The starting design was a helical minibinder of 90 residues, and its target was the FAD assembly factor SdhE from Alphaproteobacteria. All structures and binding effects described here were computed, and none was measured in a laboratory.

Target sequence: MDQETRKKLHYRAWHRGTREADMMVGGFFDTYSSNWDADQITWFERLLMEQDVDIMGWAMGTINVPSSFEGDMMNLFKRLDFIKLVDELQNISKD

Starting design: MSARKKLEKILKLINKAIKKATPETPKEVLNFLKEVGGEAEKLLKKGKSEEQIKQYLKFLKFRMKEREKMIEEGFKFLGDELKEFARAVN

The two are predicted to dock like this:
């Protein structure tokens, strides 16, 4: 992924309008995007066009995933392993 | 306690808290509880794995922190059940 595309997607991923959506979409991008091919980039660009309530419902498994988003990328997104835990963030400076 | 049992407990507390709602209850906190309750019901019915429910609970904990002021404002309207819900998520 070229640097200009990375900057645009990073900005869009982290400016969803709620902290929850930012952490889910932005966190996914930051964690997994380094080696994305053109198809994976296109999949993510399509995801960014969707409503945050739908995106988060798909990831949490509370809303059925549309067939147009099904596949390895959605399965990876649904793992939710890219969201920093509140306990981990709050405990970093604890002595 | 298993992640499934923790989610079942959380759902039970949500349902009890919602039953205490009145016209004076702030709609924002009531809507959040209904949202989480619906999510919990779906995850339990779909037979999601312990790991999937554990990841959901971690994300729910993050959501509770981001909405901390709204939740605290709800305490005087929804009482002990909302406080127990908040404690159970943490």
């Amino acid at each position: 992924m070229d640097q200009e595309t990375r900057k645009k997607l990073h900005y869009r991923a982290w400016h969803r309008g709620t902290r929850e959506a930012d952490m889910m979409v932005g966190g996914f991008f930051d964690t997994y995007s380094s080696n994305w091919d053109a198809d994976q980039i296109t999949w993510f660009e399509r995801l960014l066009m969707e409503q945050d309530v739908d995106i988060m419902g798909w990831a949490m498994g509370t809303i059925n995933v549309p067939s147009s988003f099904e596949g390895d990328m959605m399965n990876l997104f649904k793992r939710l392993d890219f969201i920093k835990l509140v306990d981990e963030l709050q405990n970093i400076s604890k002595d | 306690m298993s992640a499934r049992k923790k989610l079942e407990k959380i759902l039970k507390l949500i349902n009890k808290a919602i039953k205490k709602a009145t016209p004076e209850t702030p709609k924002e906190v009531l809507n959040f509880l209904k949202e989480v309750g619906g999510e919990a019901e779906k995850l339990l019915k779909k037979g999601k794995s312990e790991e999937q429910i554990k990841q959901y609970l971690k994300f729910l904990k993050f959501r509770m922190k981001e909405r901390e002021k709204m939740i605290e404002e709800g305490f005087k309207f929804l009482g002990d059940e909302l406080k127990e819900f908040a404690r159970a998520v943490n």

The binder sat with its third helix across a largely helical face of SdhE. Its Y56, F59 and F62 covered a patch that included the target's M23, M24, M56, M60 and I83. Nearby, its R63 and R67 met the target's E20, and its E66 lay against the target's R19. The binder's second helix ran beside the target loop containing G61 and T62. Each edit was made to the working design, meaning the best so far, and judged against it.

Once E66R was in the sequence, predicted affinity was lower. The glutamate on the third helix had rested against the target's R19, whereas the arginine variant could not be placed reliably. Bringing two positive side chains together was a plausible cause, and E66 stayed.

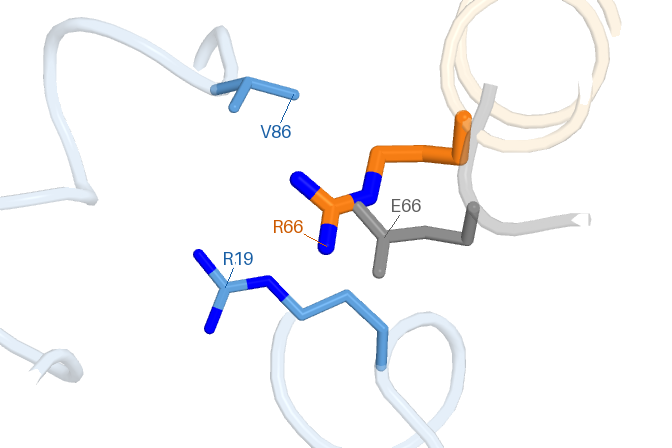
E66R near the target's R19 and V86, with the old side chain in gray, the new one in orange and target residues in blue. Each close-up shows one of several predicted models, with close polar atoms joined by dashes; a bond that most other predictions lack is treated as absent in the text.

Taken alone, the K58F variant was predicted to bind less tightly than the working design. The lysine, also on the third helix, had touched the target's L85, and with phenylalanine the binding arrangement became uncertain. A hydrophobic neighbor was apparently not reason enough to give up a flexible, charged side chain. The edit was dropped.

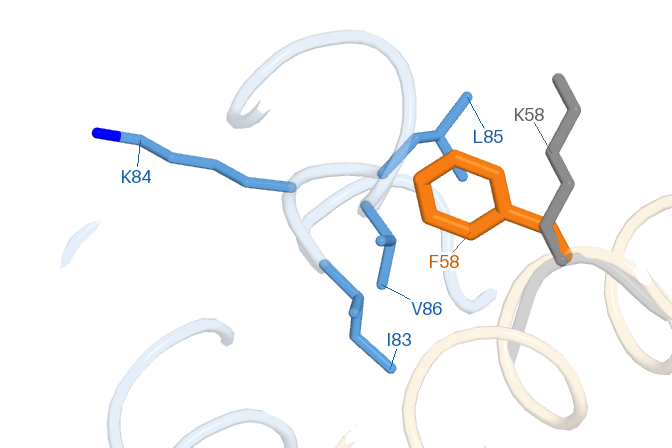
K58F laid onto the earlier pose, with the target's I83, K84, L85 and V86.

The computed affinity conferred by A86V exceeded that of the working design. Neither residue at this fourth-helix position made lasting contact with SdhE. Elsewhere, the binder's L43 and K48 gained contact with the target's G61 and its F62 with the target's I83, while its K42 lost a hydrogen bond to the backbone of the target's T62. The bulkier valine may have adjusted how the binder's helices sat together. A86V was carried forward.

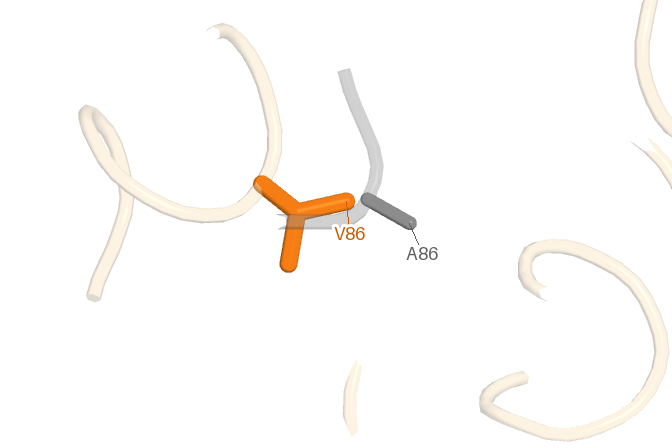
A86V on the binder, with no target residue close enough to be drawn.

With Q55R, the binder was expected to hold the target about as before. The third-helix glutamine had lain against the target's R79 and L80. Arginine kept those contacts and added a hydrogen bond to the R79 backbone, but it brought like charges together, and the binder's F62 lost touch with the target's I83. Gains and costs may have canceled, and the edit was not kept.

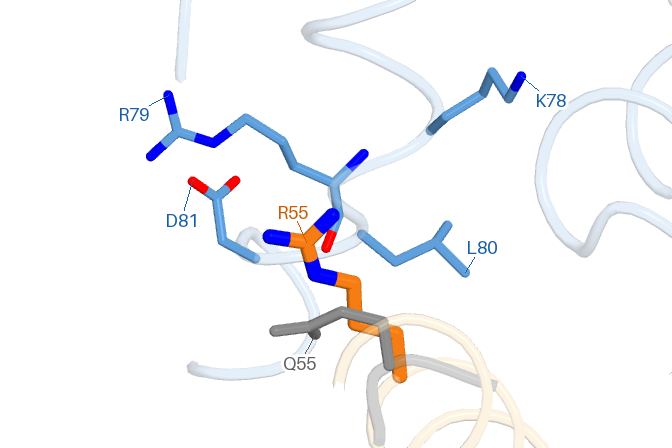
Q55R beside the target's K78, R79, L80 and D81.

Once L43R was introduced, modeled affinity was much lower. The leucine on the second helix had fitted against the target's G61 and T62, and no dependable complex emerged with arginine. A long, charged side chain was probably hard to accommodate so close to the loop, and L43 remained.

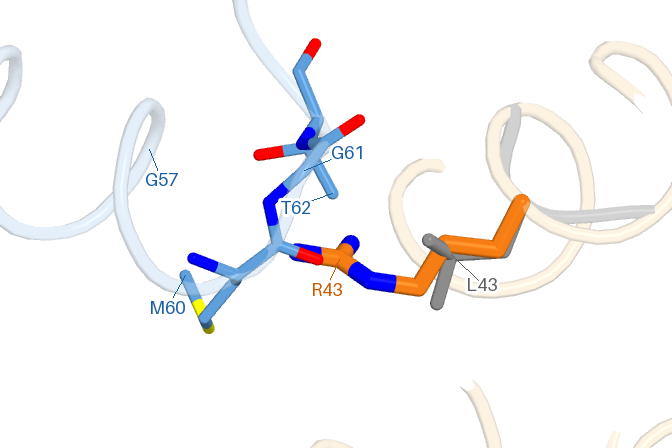
L43R laid onto the earlier pose, with the target's G57, M60, G61 and T62.

The R63V variant was predicted to bind far less tightly than the working design. The third-helix arginine had lain along the target's E20, and valine left the binder's placement in doubt. Valine offers neither the reach nor the positive charge that would complement a glutamate, which could explain the loss. R63 was retained.

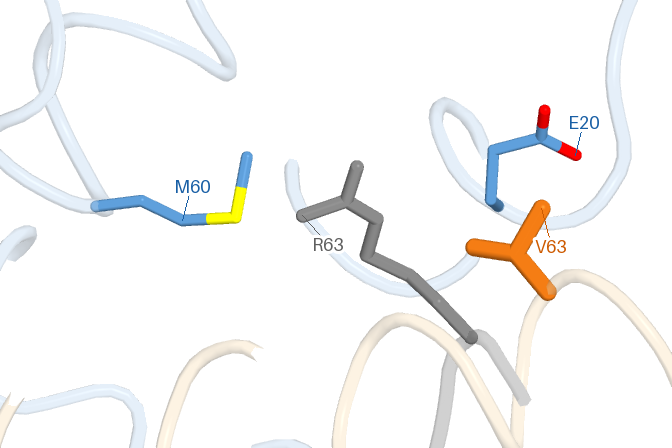
R63V with the target's E20 and M60.

The predicted affinity conferred by Q55S far exceeded that of the working design. Serine kept the contact with the target's L80 and replaced glutamine's packing against the target's R79 with a hydrogen bond to that residue's backbone. Arginine had made such a bond without a net gain, so serine's advantage may have lain in making it with a small, uncharged side chain. The working design became A86V+Q55S.

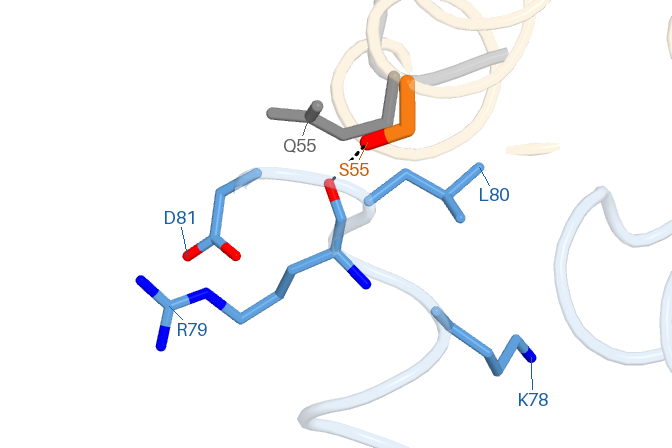
Q55S beside the target's K78, R79, L80 and D81.

With F62L, the binder was expected to bind much less avidly. The phenylalanine on the third helix had spanned the target's E20, M23 and I83, but leucine reached only M23. Hydrophobic character alone seemed insufficient without the breadth of the ring, and the edit was discarded.

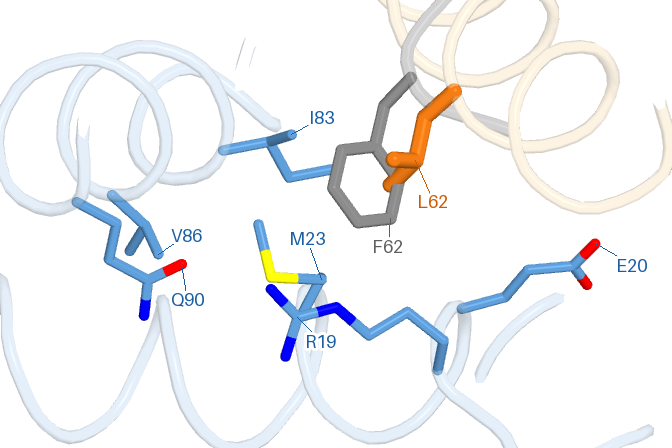
F62L among the target's R19, E20, M23, I83, V86 and Q90.

Once R67E was in place, computed affinity fell sharply. The third-helix arginine had formed a salt bridge with the target's E20, and the glutamate variant had no trustworthy position on the target. Reversing the charge presumably turned attraction into repulsion, so R67 stayed.

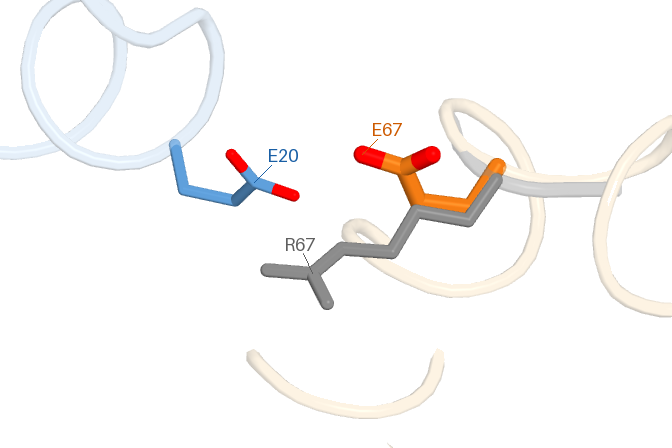
R67E laid onto the earlier pose, with the target's E20.

The F62T variant was modeled as binding far less tightly than the working design. Like leucine, threonine touched the target's M23 but lost E20 and I83, and the binder's L43 also parted from the target's G61. A small, polar side chain probably left too much of this surface uncovered. It was not adopted.

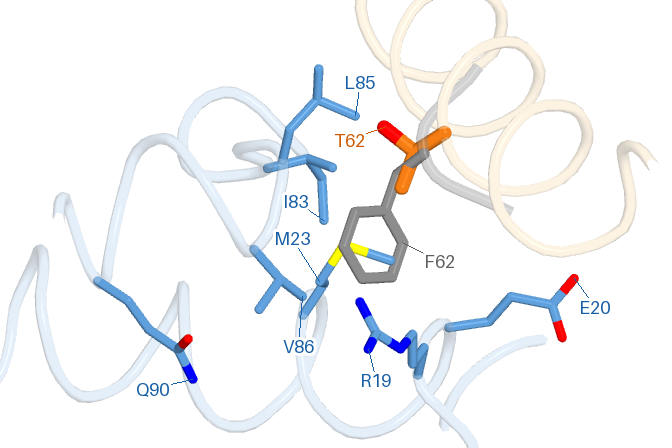
F62T among target residues including R19, E20, M23 and I83.

The predicted affinity conferred by R63M trailed that of the working design by a wide margin. Where arginine had contacted the target's E20, methionine gave no reliable arrangement to examine. Since this longer neutral residue fared poorly just as valine had, the charged, hydrogen-bonding tip of arginine probably mattered more than length alone. R63 again remained.

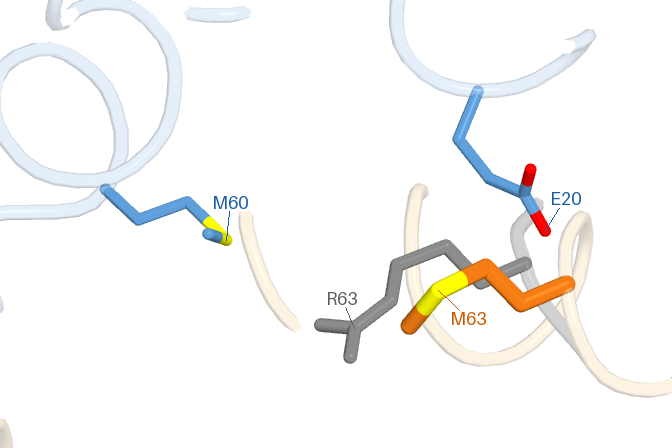
R63M with the target's E20 and M60.

With F62M, the binder was predicted to bind less avidly. Methionine preserved contact with the target's M23 and I83, but neither it nor the binder's F59 now touched the target's E20. Its ability to reach I83 may explain why the penalty was milder than for leucine or threonine. Phenylalanine kept its place.

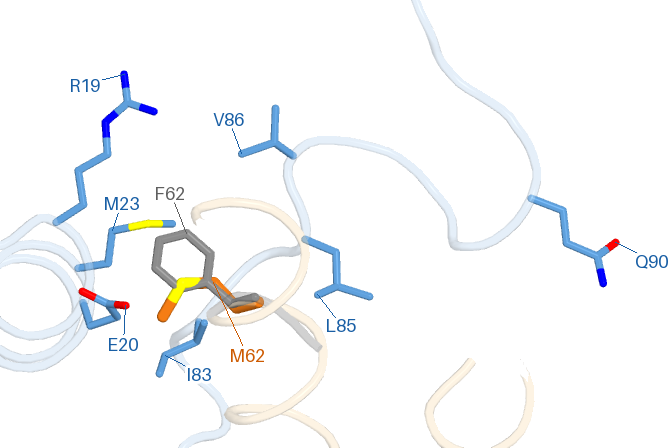
F62M among target residues including R19, E20, M23 and I83.

Once K58R was in the sequence, modeled affinity was higher. In the working design the lysine only grazed the target's L80, whereas arginine formed a hydrogen bond to the backbone of the target's I83. Unlike the earlier phenylalanine, it preserved the charge, and its broad guanidinium group probably reached the backbone more readily than lysine's amine. The working design became A86V+Q55S+K58R.

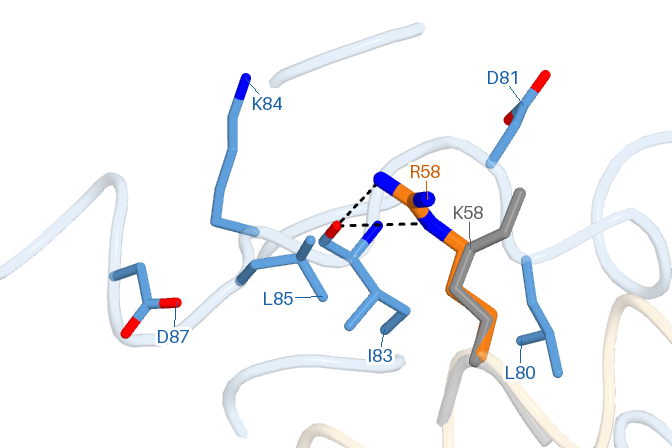
K58R near the target's L80, D81, I83, K84, L85 and D87.

Tried on this updated background, the R67E variant was again predicted to bind far less tightly. The salt bridge to the target's E20 had still been present, and with glutamate the docking was once more uncertain. The gain at binder position 58 evidently could not offset the charge reversal, and the edit was rejected.

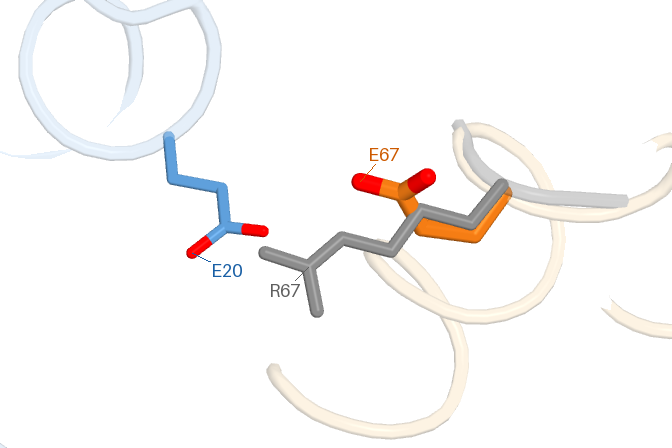
R67E overlaid on the earlier design's pose, beside the target's E20.

The computed affinity conferred by E68K exceeded that of the working design. Neither side chain at this third-helix position engaged SdhE consistently. Elsewhere, the binder's Q52 gained a hydrogen bond to the target's K78, its R58 bonded to the backbone of the target's R79, and its F59 reached the target's L80. The effect appeared indirect, and the contacts did not reveal how it arose. E68K joined the working design.

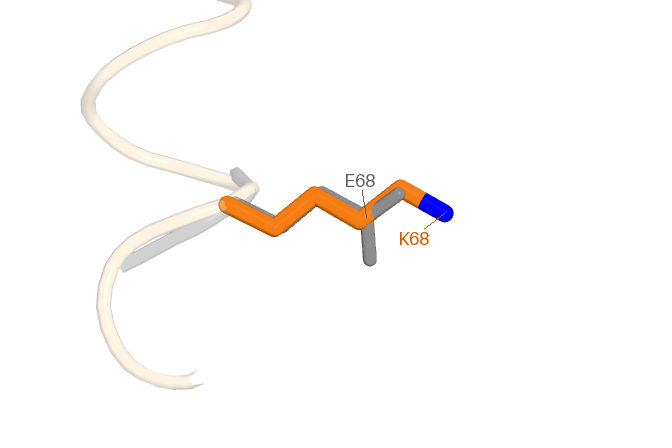
E68K on the binder, with no target residue close enough to be drawn.

With F59L, the binder was expected to bind far less avidly. This third-helix ring had contacted the target's E20, M24, M56, M60, L80 and I83, of which leucine kept only M24 and M60. The binder shifted: its E39 gained contact with the target's M60, but its Q52 lost hydrogen bonds to the target backbone at A59 and M60, along with contact with G61. The ring seemed to seat the binder as well as cover the patch, and it was retained.

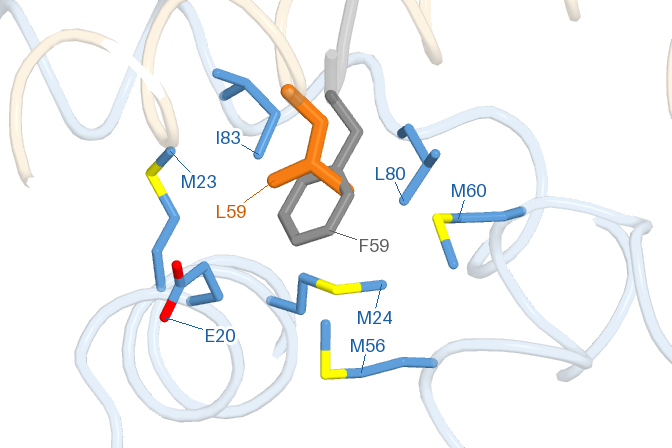
F59L among the target's E20, M23, M24, M56, M60, L80 and I83.

Once R58L was introduced, predicted affinity was much lower. A leucine side chain cannot reproduce arginine's hydrogen bond to the backbone of the target's R79, and the modeled complex became unreliable. Together with K58F, this suggested that the position needed a long, positively charged hydrogen-bond donor. R58 stayed.

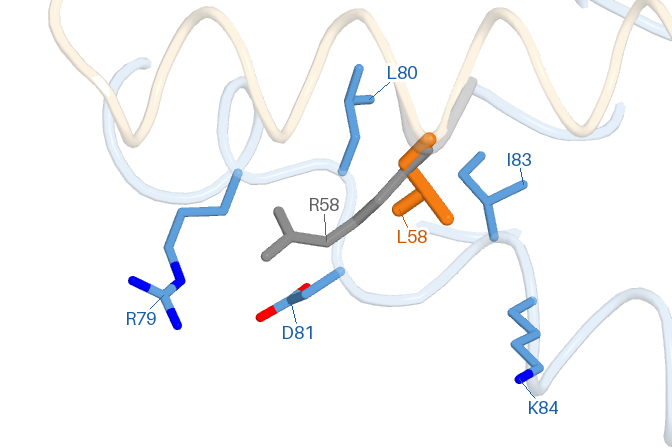
R58L laid onto the earlier pose, with the target's R79, L80, D81, I83 and K84.

The K42H variant was predicted to bind much less tightly than the working design. The second-helix lysine had only brushed the target's T62, yet histidine left the binder without a convincing placement. So light a contact did not explain so large a loss. The edit was dropped.

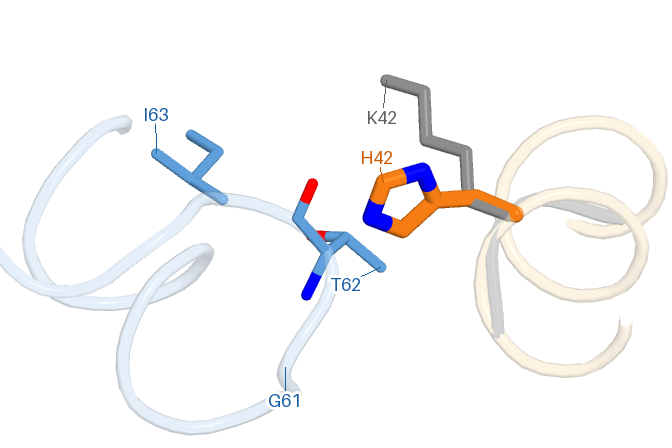
K42H laid onto the earlier pose, with the target's G61, T62 and I63.

The best design overall was Q55S+K58R+E68K+A86V. It was predicted to bind far better than the starting design, and its interface was modeled with confidence.

Final design: MSARKKLEKILKLINKAIKKATPETPKEVLNFLKEVGGEAEKLLKKGKSEEQIKSYLRFLKFRMKERKKMIEEGFKFLGDELKEFVRAVN

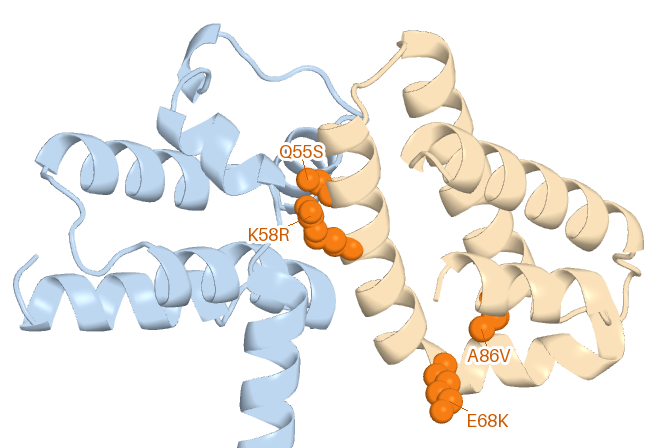
The whole final complex, with the target in pale blue, the binder in pale orange and the side chains that differ from the start as orange spheres.

Against SdhE, the predictions favored a helix carrying aromatic rings at binder positions 59 and 62, laid over the target's methionine-rich patch and I83. Every non-aromatic replacement tried there lost ground. Beside the rings, they favored complementary charges: in the final model, the binder's R63 and R67 formed salt bridges with the target's E20, and its E66 with the target's R19. Along the target backbone around K78 and R79, they favored hydrogen-bond donors, with a small, neutral serine at binder position 55 and a long arginine at 58.

On the binder's second helix, the predictions preferred leucine at 43 against the target's G61 and T62 and, for unclear reasons, lysine over histidine at 42. The binder's V86 and K68 helped without steady contact of their own. Its E39, K46, Q52, Y56 and K65 also took part in the final interface but were never varied, so their preferences remained open. The changes to avoid, by these predictions, were replacing either ring with a non-aromatic side chain, reversing the charges facing the target's R19 and E20, placing hydrophobic residues at binder positions 58 or 63, and putting arginine at 43.